Substitutions in a minibinder against a YopX domain protein

The target is a YopX protein domain-containing protein from a Bacteroidales bacterium.

Target sequence: MEKLISWKRGIFSRTYTFYSNSLEIGFLKIGAWSNNAKGSINGKEYEFITKGLFKQETSIIDCKISSIVGTIIYNSWKSKAIIKLVDGTEYNWQYTNFWHTKWSLNKELYFINYKGSCFKGEIVSYISDELLIISGLFISNYYSQKNAAAAVT

Starting minibinder sequence: NDDFRLLRRLIYAIRRAPLREAAQLFFELQQFVAYLIENGDGSDDDRREIIELAEEATRAFQERLRRRRRR

Here is the predicted structure of the unmutated complex.
């Protein structure tokens, strides 16, 4: 059974809000001075802690148990990423169109599809994992910030 | 209607924000424009207005970059 979720963010806000059936179900709040973040969907809370200067990785921490449950590894040259969960499962993240308004997180035939901009969008998930749903938006924000910084250097 | 207001707010901010922030806003505007065109109702008037606003945003950001080059 697919899940349908949307997000919204104000132009000066660092907080994405998740909705299902027009009801707020969670958030992704990006930190002001880092690529760190906290996210939640249906009361399941995760922290995203990014370290490194040029070659960065993000640890995903389950706030309930205070343990790392996954890692995001970036291929910044190709604007791709891999999420490695502690059980050994890996999910690929990539843009799926030229305009970078569509992207997916997938493993084999299981996927989460995103369509939107930073200000609003829609998620169609065939994976019932809140961590992965949040992570797919976190990575898009990571690349949005990284690509915009390159435009002025 | 809300989307056009957001585009206009973005253009206003691009003209006034520090250059790094203006670049971020311009990148976000470009993605938003692409999204609106892909998911619009097909109205010729709406599509034309979106394109006109995108062109205005581009000129605003190019002016920011031109001022940087002079100093």
């Amino acid at each position: 059974m697919e899940k349908l979720i949307s997000w919204k963010r104000g132009i000066f806000s660092r907080t994405y809000t998740f909705y299902s059936n027009s009801l707020e179900i969670g958030f992704l709040k990006i930190g002001a001075w880092s690529n760190n973040a906290k996210g939640s969907i249906n009361g399941k809370e995760y922290e995203f802690i990014t370290k490194g200067l040029f070659k960065q990785e993000t640890s995903i921490i389950d706030c309930k148990i205070s343990s790392i449950v996954g890692t995001i590894i970036y291929n910044s040259w190709k604007s791709k990423a891999i999420i490695k969960l502690v059980d050994g499962t890996e999910y690929n993240w990539q843009y799926t169109n030229f305009w970078h308004t569509k992207w997916s997180l997938n493993k084999e035939l299981y996927f989460i599809n995103y369509k939107g901009s930073c200000f609003k969008g829609e998620i169609v998930s065939y994976i019932s994992d809140e961590l992965l749903i949040i992570s797919g938006l976190f990575i898009s924000n990571y690349y949005s910030q990284k690509n915009a910084a390159a435009a002025v250097t | 209607n809300d989307d056009f207001r957001l585009l206009r707010r973005l253009i206003y901010a691009i003209r006034r924000a520090p250059l790094r922030e203006a670049a971020q806003l311009f990148f976000e505007l470009q993605q938003f424009v692409a999204y609106l065109i892909e998911n619009g109702d097909g109205s010729d008037d709406d599509r034309r207005e979106i394109i006109e606003l995108a062109e205005e945003a581009t000129r605003a950001f190019q002016e920011r970059l031109r001022r940087r080059r002079r100093r």

All structures and effects on binding described here are computed predictions, not laboratory measurements.

The first mutant is F27Y/Q31V, in the binder's second helix. F27 rests against target S144, N147 and A148, while Q31 lies on target S117 and hydrogen bonds to the backbone of H100 and C118. With F27Y/Q31V, the predicted association with the target improves, and this mutant becomes the current lead. Y27 keeps the ring's packing and adds hydrogen bonds to target H100 and N147, while V31 retains only the S117 contact. The added hydroxyl plausibly suits these polar neighbours, though neither substitution is tested alone.

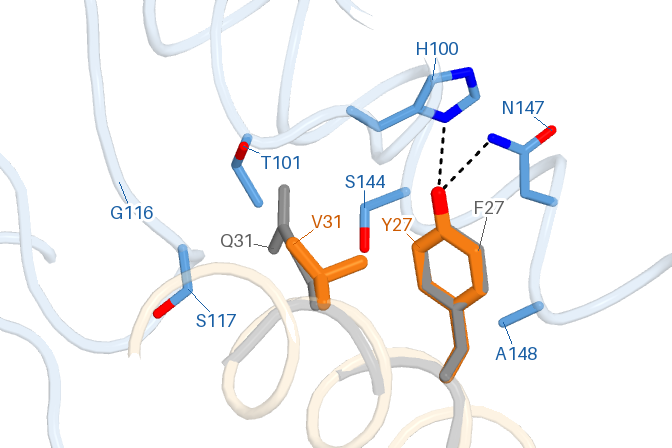
F27Y/Q31V near target H100, S117, S144, N147 and A148, with old side chains in gray, new ones in orange and target residues in blue. These views use one predicted model apiece and draw its polar contacts as dashes; the discussion ignores those that don't recur across predictions.

E28I alters a second-helix glutamate that forms a salt bridge with target R9 and lies against C118 and F119. This mutant is predicted to bind far more weakly than the current lead. I28 touches only F119, and binder Q24 loses its contacts with target S144 and Q145. Isoleucine cannot pair with the arginine's positive charge, which probably explains much of the drop.

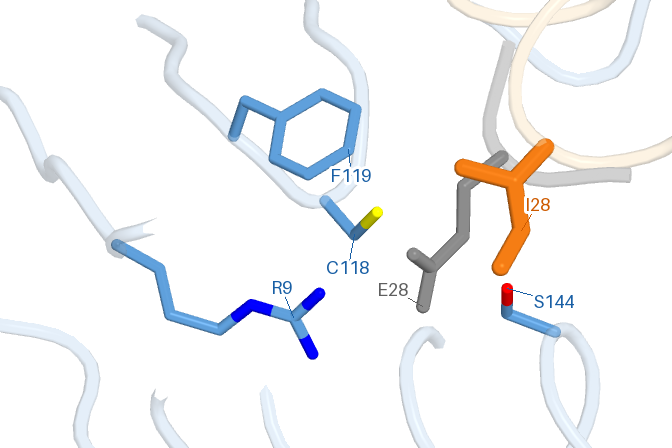
E28I with target R9, C118, F119 and S144.

L10Q replaces a first-helix leucine that sits against target I11 and F119. The modelled hold on the target is essentially unchanged, so the current lead stays. Q10 reaches the same residues, suggesting that a polar side chain of similar length can cover this hydrophobic patch.

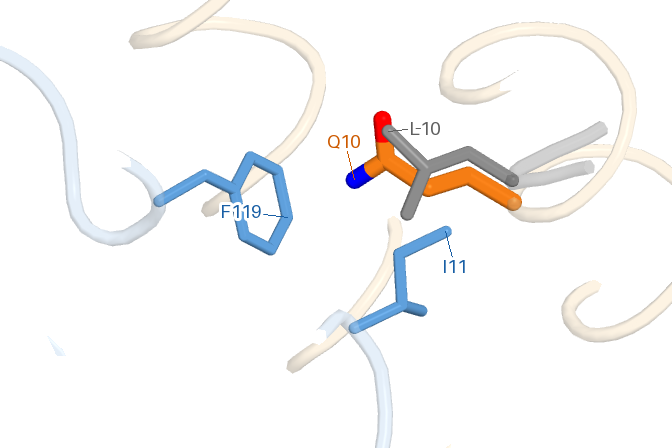
L10Q with target I11 and F119.

R9N/E28T changes the binder's own R9, which leans on target I11 from the first helix, along with E28, the partner of target R9. Predicted affinity falls sharply. N9 only grazes I11. T28 still meets C118 and F119, but the salt bridge is gone, as are the binder's hydrogen bonds from Q24 to target S144 and from Y27 to target H100. The parallel with E28I points to the missing glutamate, although R9N may contribute.

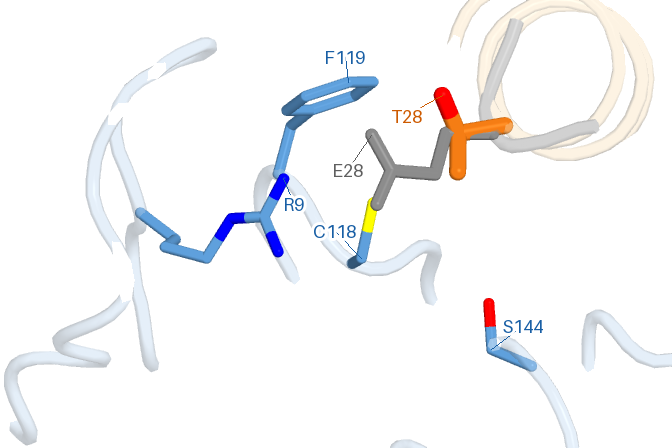
E28T with target R9, C118, F119 and S144.

D3K reverses the charge of an aspartate near the binder's N-terminus that pairs with target K120. The computed association seems to hold, and the current lead is kept. K3 finds no lasting partner on the target. A salt bridge at the exposed end of a helix may be worth little, since water competes well for both charges.

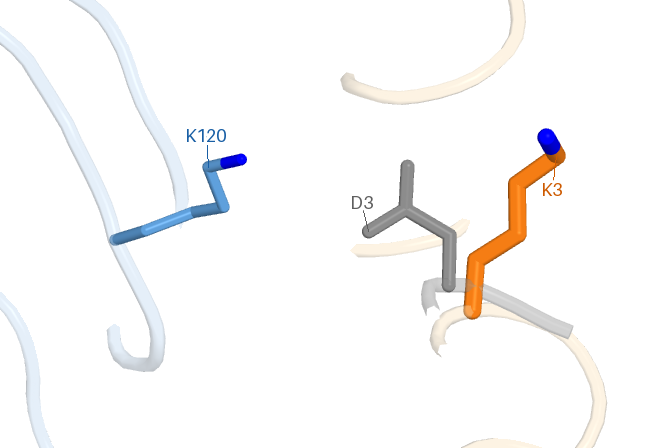
D3K with target K120.

Q24T/E38R changes positions far apart along the second helix. Q24 hydrogen bonds to target S144 and lies against Q145 and A148, while E38 hydrogen bonds to target N97 and T101. This mutant is expected to be a weaker binder than the current lead. T24 reaches only A148, R38 settles against W99, and binder N39 loses its hydrogen bond to target K115. Both substitutions give up polar interactions, so either could be responsible.

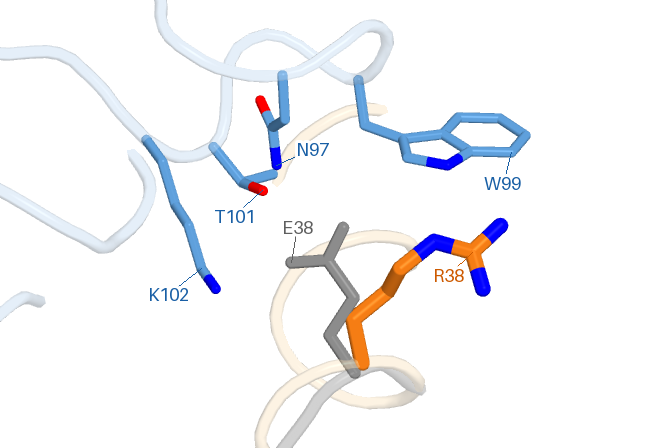
E38R with target N97, W99, T101 and K102.

R68A trims a third-helix arginine that hydrogen bonds to the backbone of target V152. The predicted hold is about the same, and the substitution is not carried forward. A68 makes no steady contact, so this bond between the tail ends of the two chains appears dispensable.

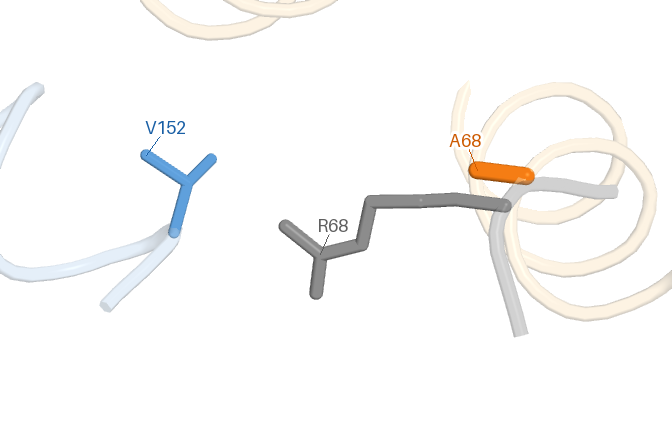
R68A with target V152.

L10M/Y35E changes the leucine on target I11 and F119 together with a second-helix tyrosine that spreads over target K115, G116 and K120. Modelled affinity decreases. M10 keeps the leucine's contacts, but E35 touches only G116 and S117, and binder D3 no longer pairs with target K120. New packing by binder L25 and F61 does not make up the difference. Loss of the broad ring is the likelier cause, though it is not isolated here. Notably, a glutamate placed near lysines does not necessarily form a salt bridge.

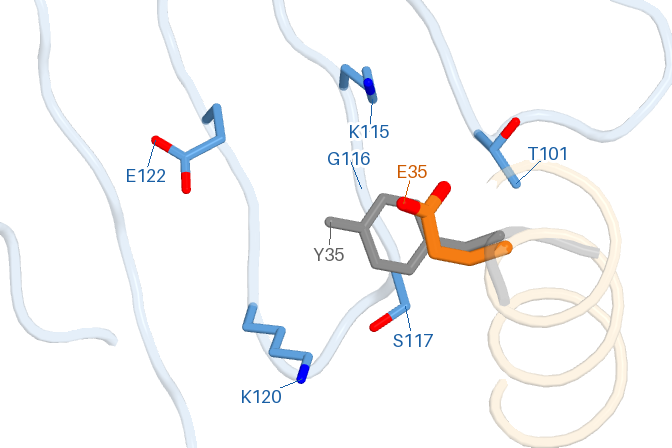
Y35E with target K115, G116, S117, K120 and E122.

L6A shortens a first-helix leucine that contacts target I11 and F119. The predicted association improves, and this mutant, which retains F27Y/Q31V, becomes the current lead. A6 only brushes I11, while binder L25 now rests on target F12. The smaller side chain may let the helices settle differently against this loop, but the contacts do not clearly explain the gain.

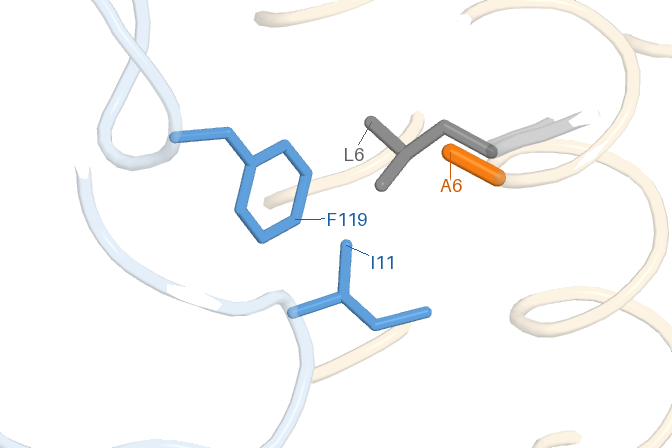
L6A with target I11 and F119.

A34I enlarges a second-helix alanine that sits against target W99. The mutant is computed to bind more weakly than the current lead. I34 touches both W99 and T101, but binder E38 loses its hydrogen bond to target N97. The branched side chain probably crowds the neighbouring polar contacts, so touching more of the target need not help.

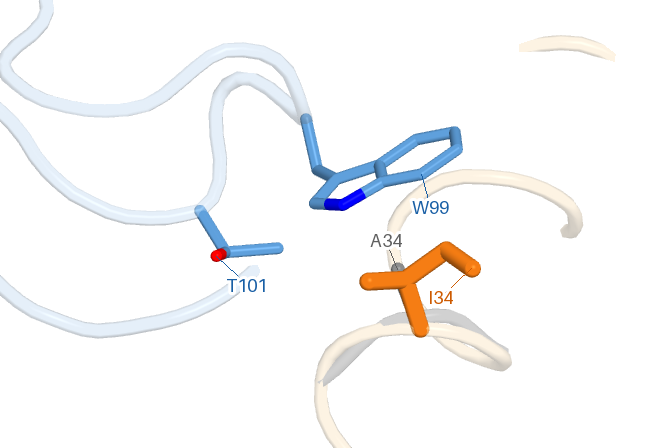
A34I with target W99 and T101.

E28F/L65P replaces the glutamate paired with target R9 and a third-helix leucine that just reaches target V152. The predicted hold is much weaker. F28 spreads over C118, F119, S144 and A148, but the salt bridge disappears and binder Q24 again leaves S144 and Q145. P65 has no stable target contact. Extra hydrophobic packing seems a poor exchange for the charge pair, although proline may also disturb its helix.

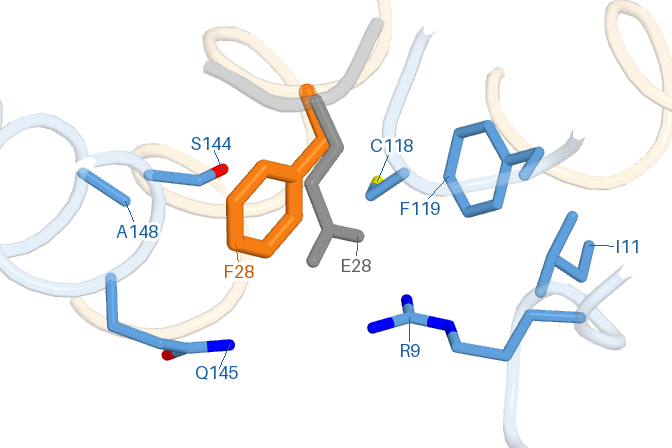
E28F with target R9, C118, F119, S144 and A148.

R9Q changes the binder arginine that lies on target I11 and F12 in the current lead. Expected affinity is maintained, and the lead stays as it is. Q9 keeps only the I11 contact, so neither the positive charge nor the reach to F12 appears essential.

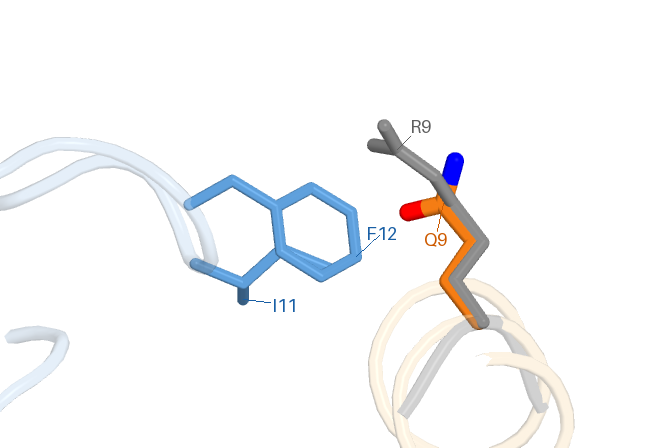
R9Q with target I11 and F12.

E55G removes a third-helix side chain that has no steady contact with the target. The modelled association seems to hold, and the substitution is set aside. G55 likewise stays clear of the target, which probably explains the indifference, even though glycine generally makes helices less stable.

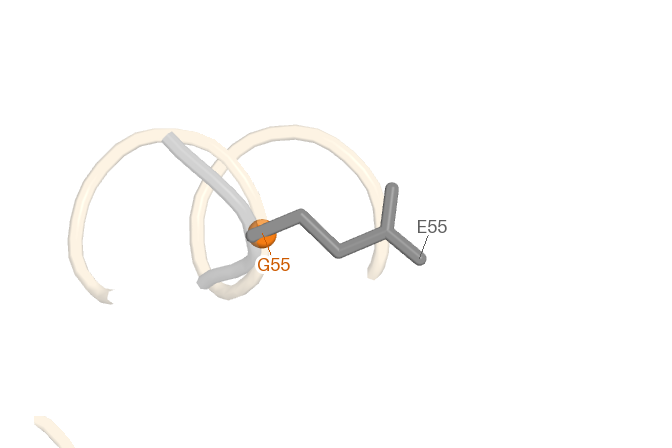
E55G, with no target residue close enough to be drawn.

A13L/Y27H changes a first-helix alanine touching target F12 and the tyrosine that hydrogen bonds to target H100 and N147. This mutant is predicted to be a far weaker binder than the current lead. H27 still lies on S144 and A148 but makes neither hydrogen bond. L13 remains on F12, while binder L25 loses its contact there. Histidine may be too short to stand in for tyrosine, and leucine may crowd F12; their effects cannot be separated.

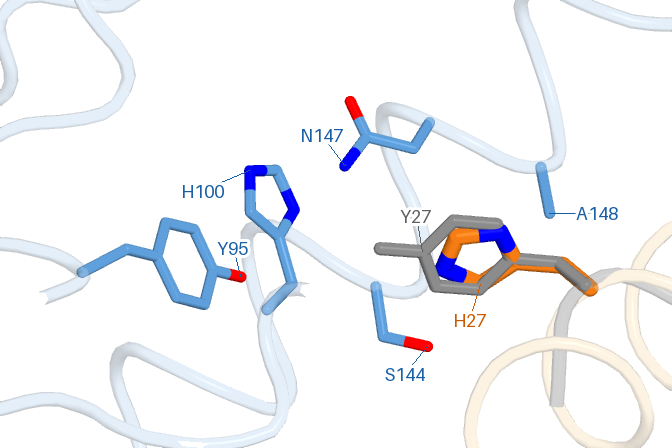
Y27H with target H100, S144, N147 and A148.

L10A/F61A trims the leucine on target I11 and F119 and a third-helix phenylalanine that skims target V152. The computed hold is much weaker. A10 hardly reaches I11, A61 loses touch with the target, and binder L25 comes off F12. Since glutamine is tolerated at position 10, side-chain length may matter there more than hydrophobicity. Removing the F61 ring could also loosen the binder's own fold, so the cause remains open.

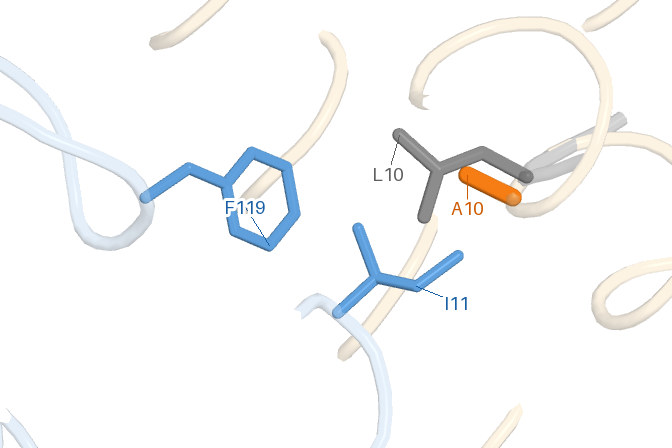
L10A with target I11 and F119.

E28R reverses the charge of the glutamate that pairs with target R9. Predicted affinity drops steeply. R28 still lies against C118 and F119, but places a positive charge beside the target arginine, and binder Q24 once more loses S144 and Q145. Every replacement tried for E28 fares badly, whether hydrophobic, polar or positive, which suggests that the salt bridge matters and also helps seat the helix.

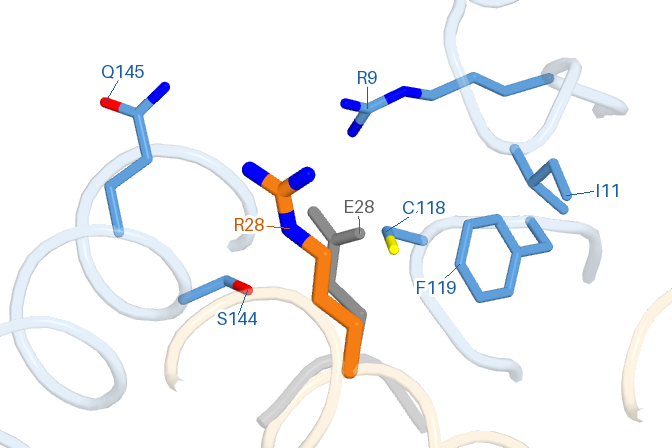
E28R with target R9, C118, F119, S144 and Q145.

The best design overall is L6A/F27Y/Q31V, which has a confidently modelled interface and is predicted to bind better than the starting minibinder.

Final sequence: NDDFRALRRLIYAIRRAPLREAAQLFYELQVFVAYLIENGDGSDDDRREIIELAEEATRAFQERLRRRRRR

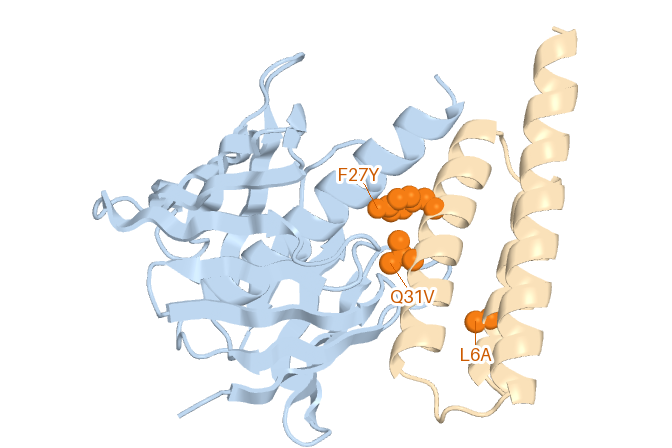
The final complex, with the target in pale blue, the binder in pale orange and side chains that differ from the start as orange spheres.

The predictions favor a binder whose second helix carries the interface, most clearly through a glutamate at position 28 facing target R9. They also favor tyrosine at 27, reaching target H100 and N147, alongside valine at 31, and a small residue at 34 against target W99. On evidence from paired substitutions only, the preferred choices include glutamine at 24 for target S144, tyrosine at 35 across target K115, G116 and K120, and glutamate at 38 for target N97 and T101.

In the first helix, the predictions favor alanine over leucine at 6, and a side chain at 10 long enough to cover target I11 and F119. Binder positions 3, 9, 55 and 68 tolerate the single substitutions tried. The changes to avoid are removing or reversing the charge at 28, adding bulk at 34, and probably giving up the second helix's hydrogen bonds to target H100, N147, S144 and N97.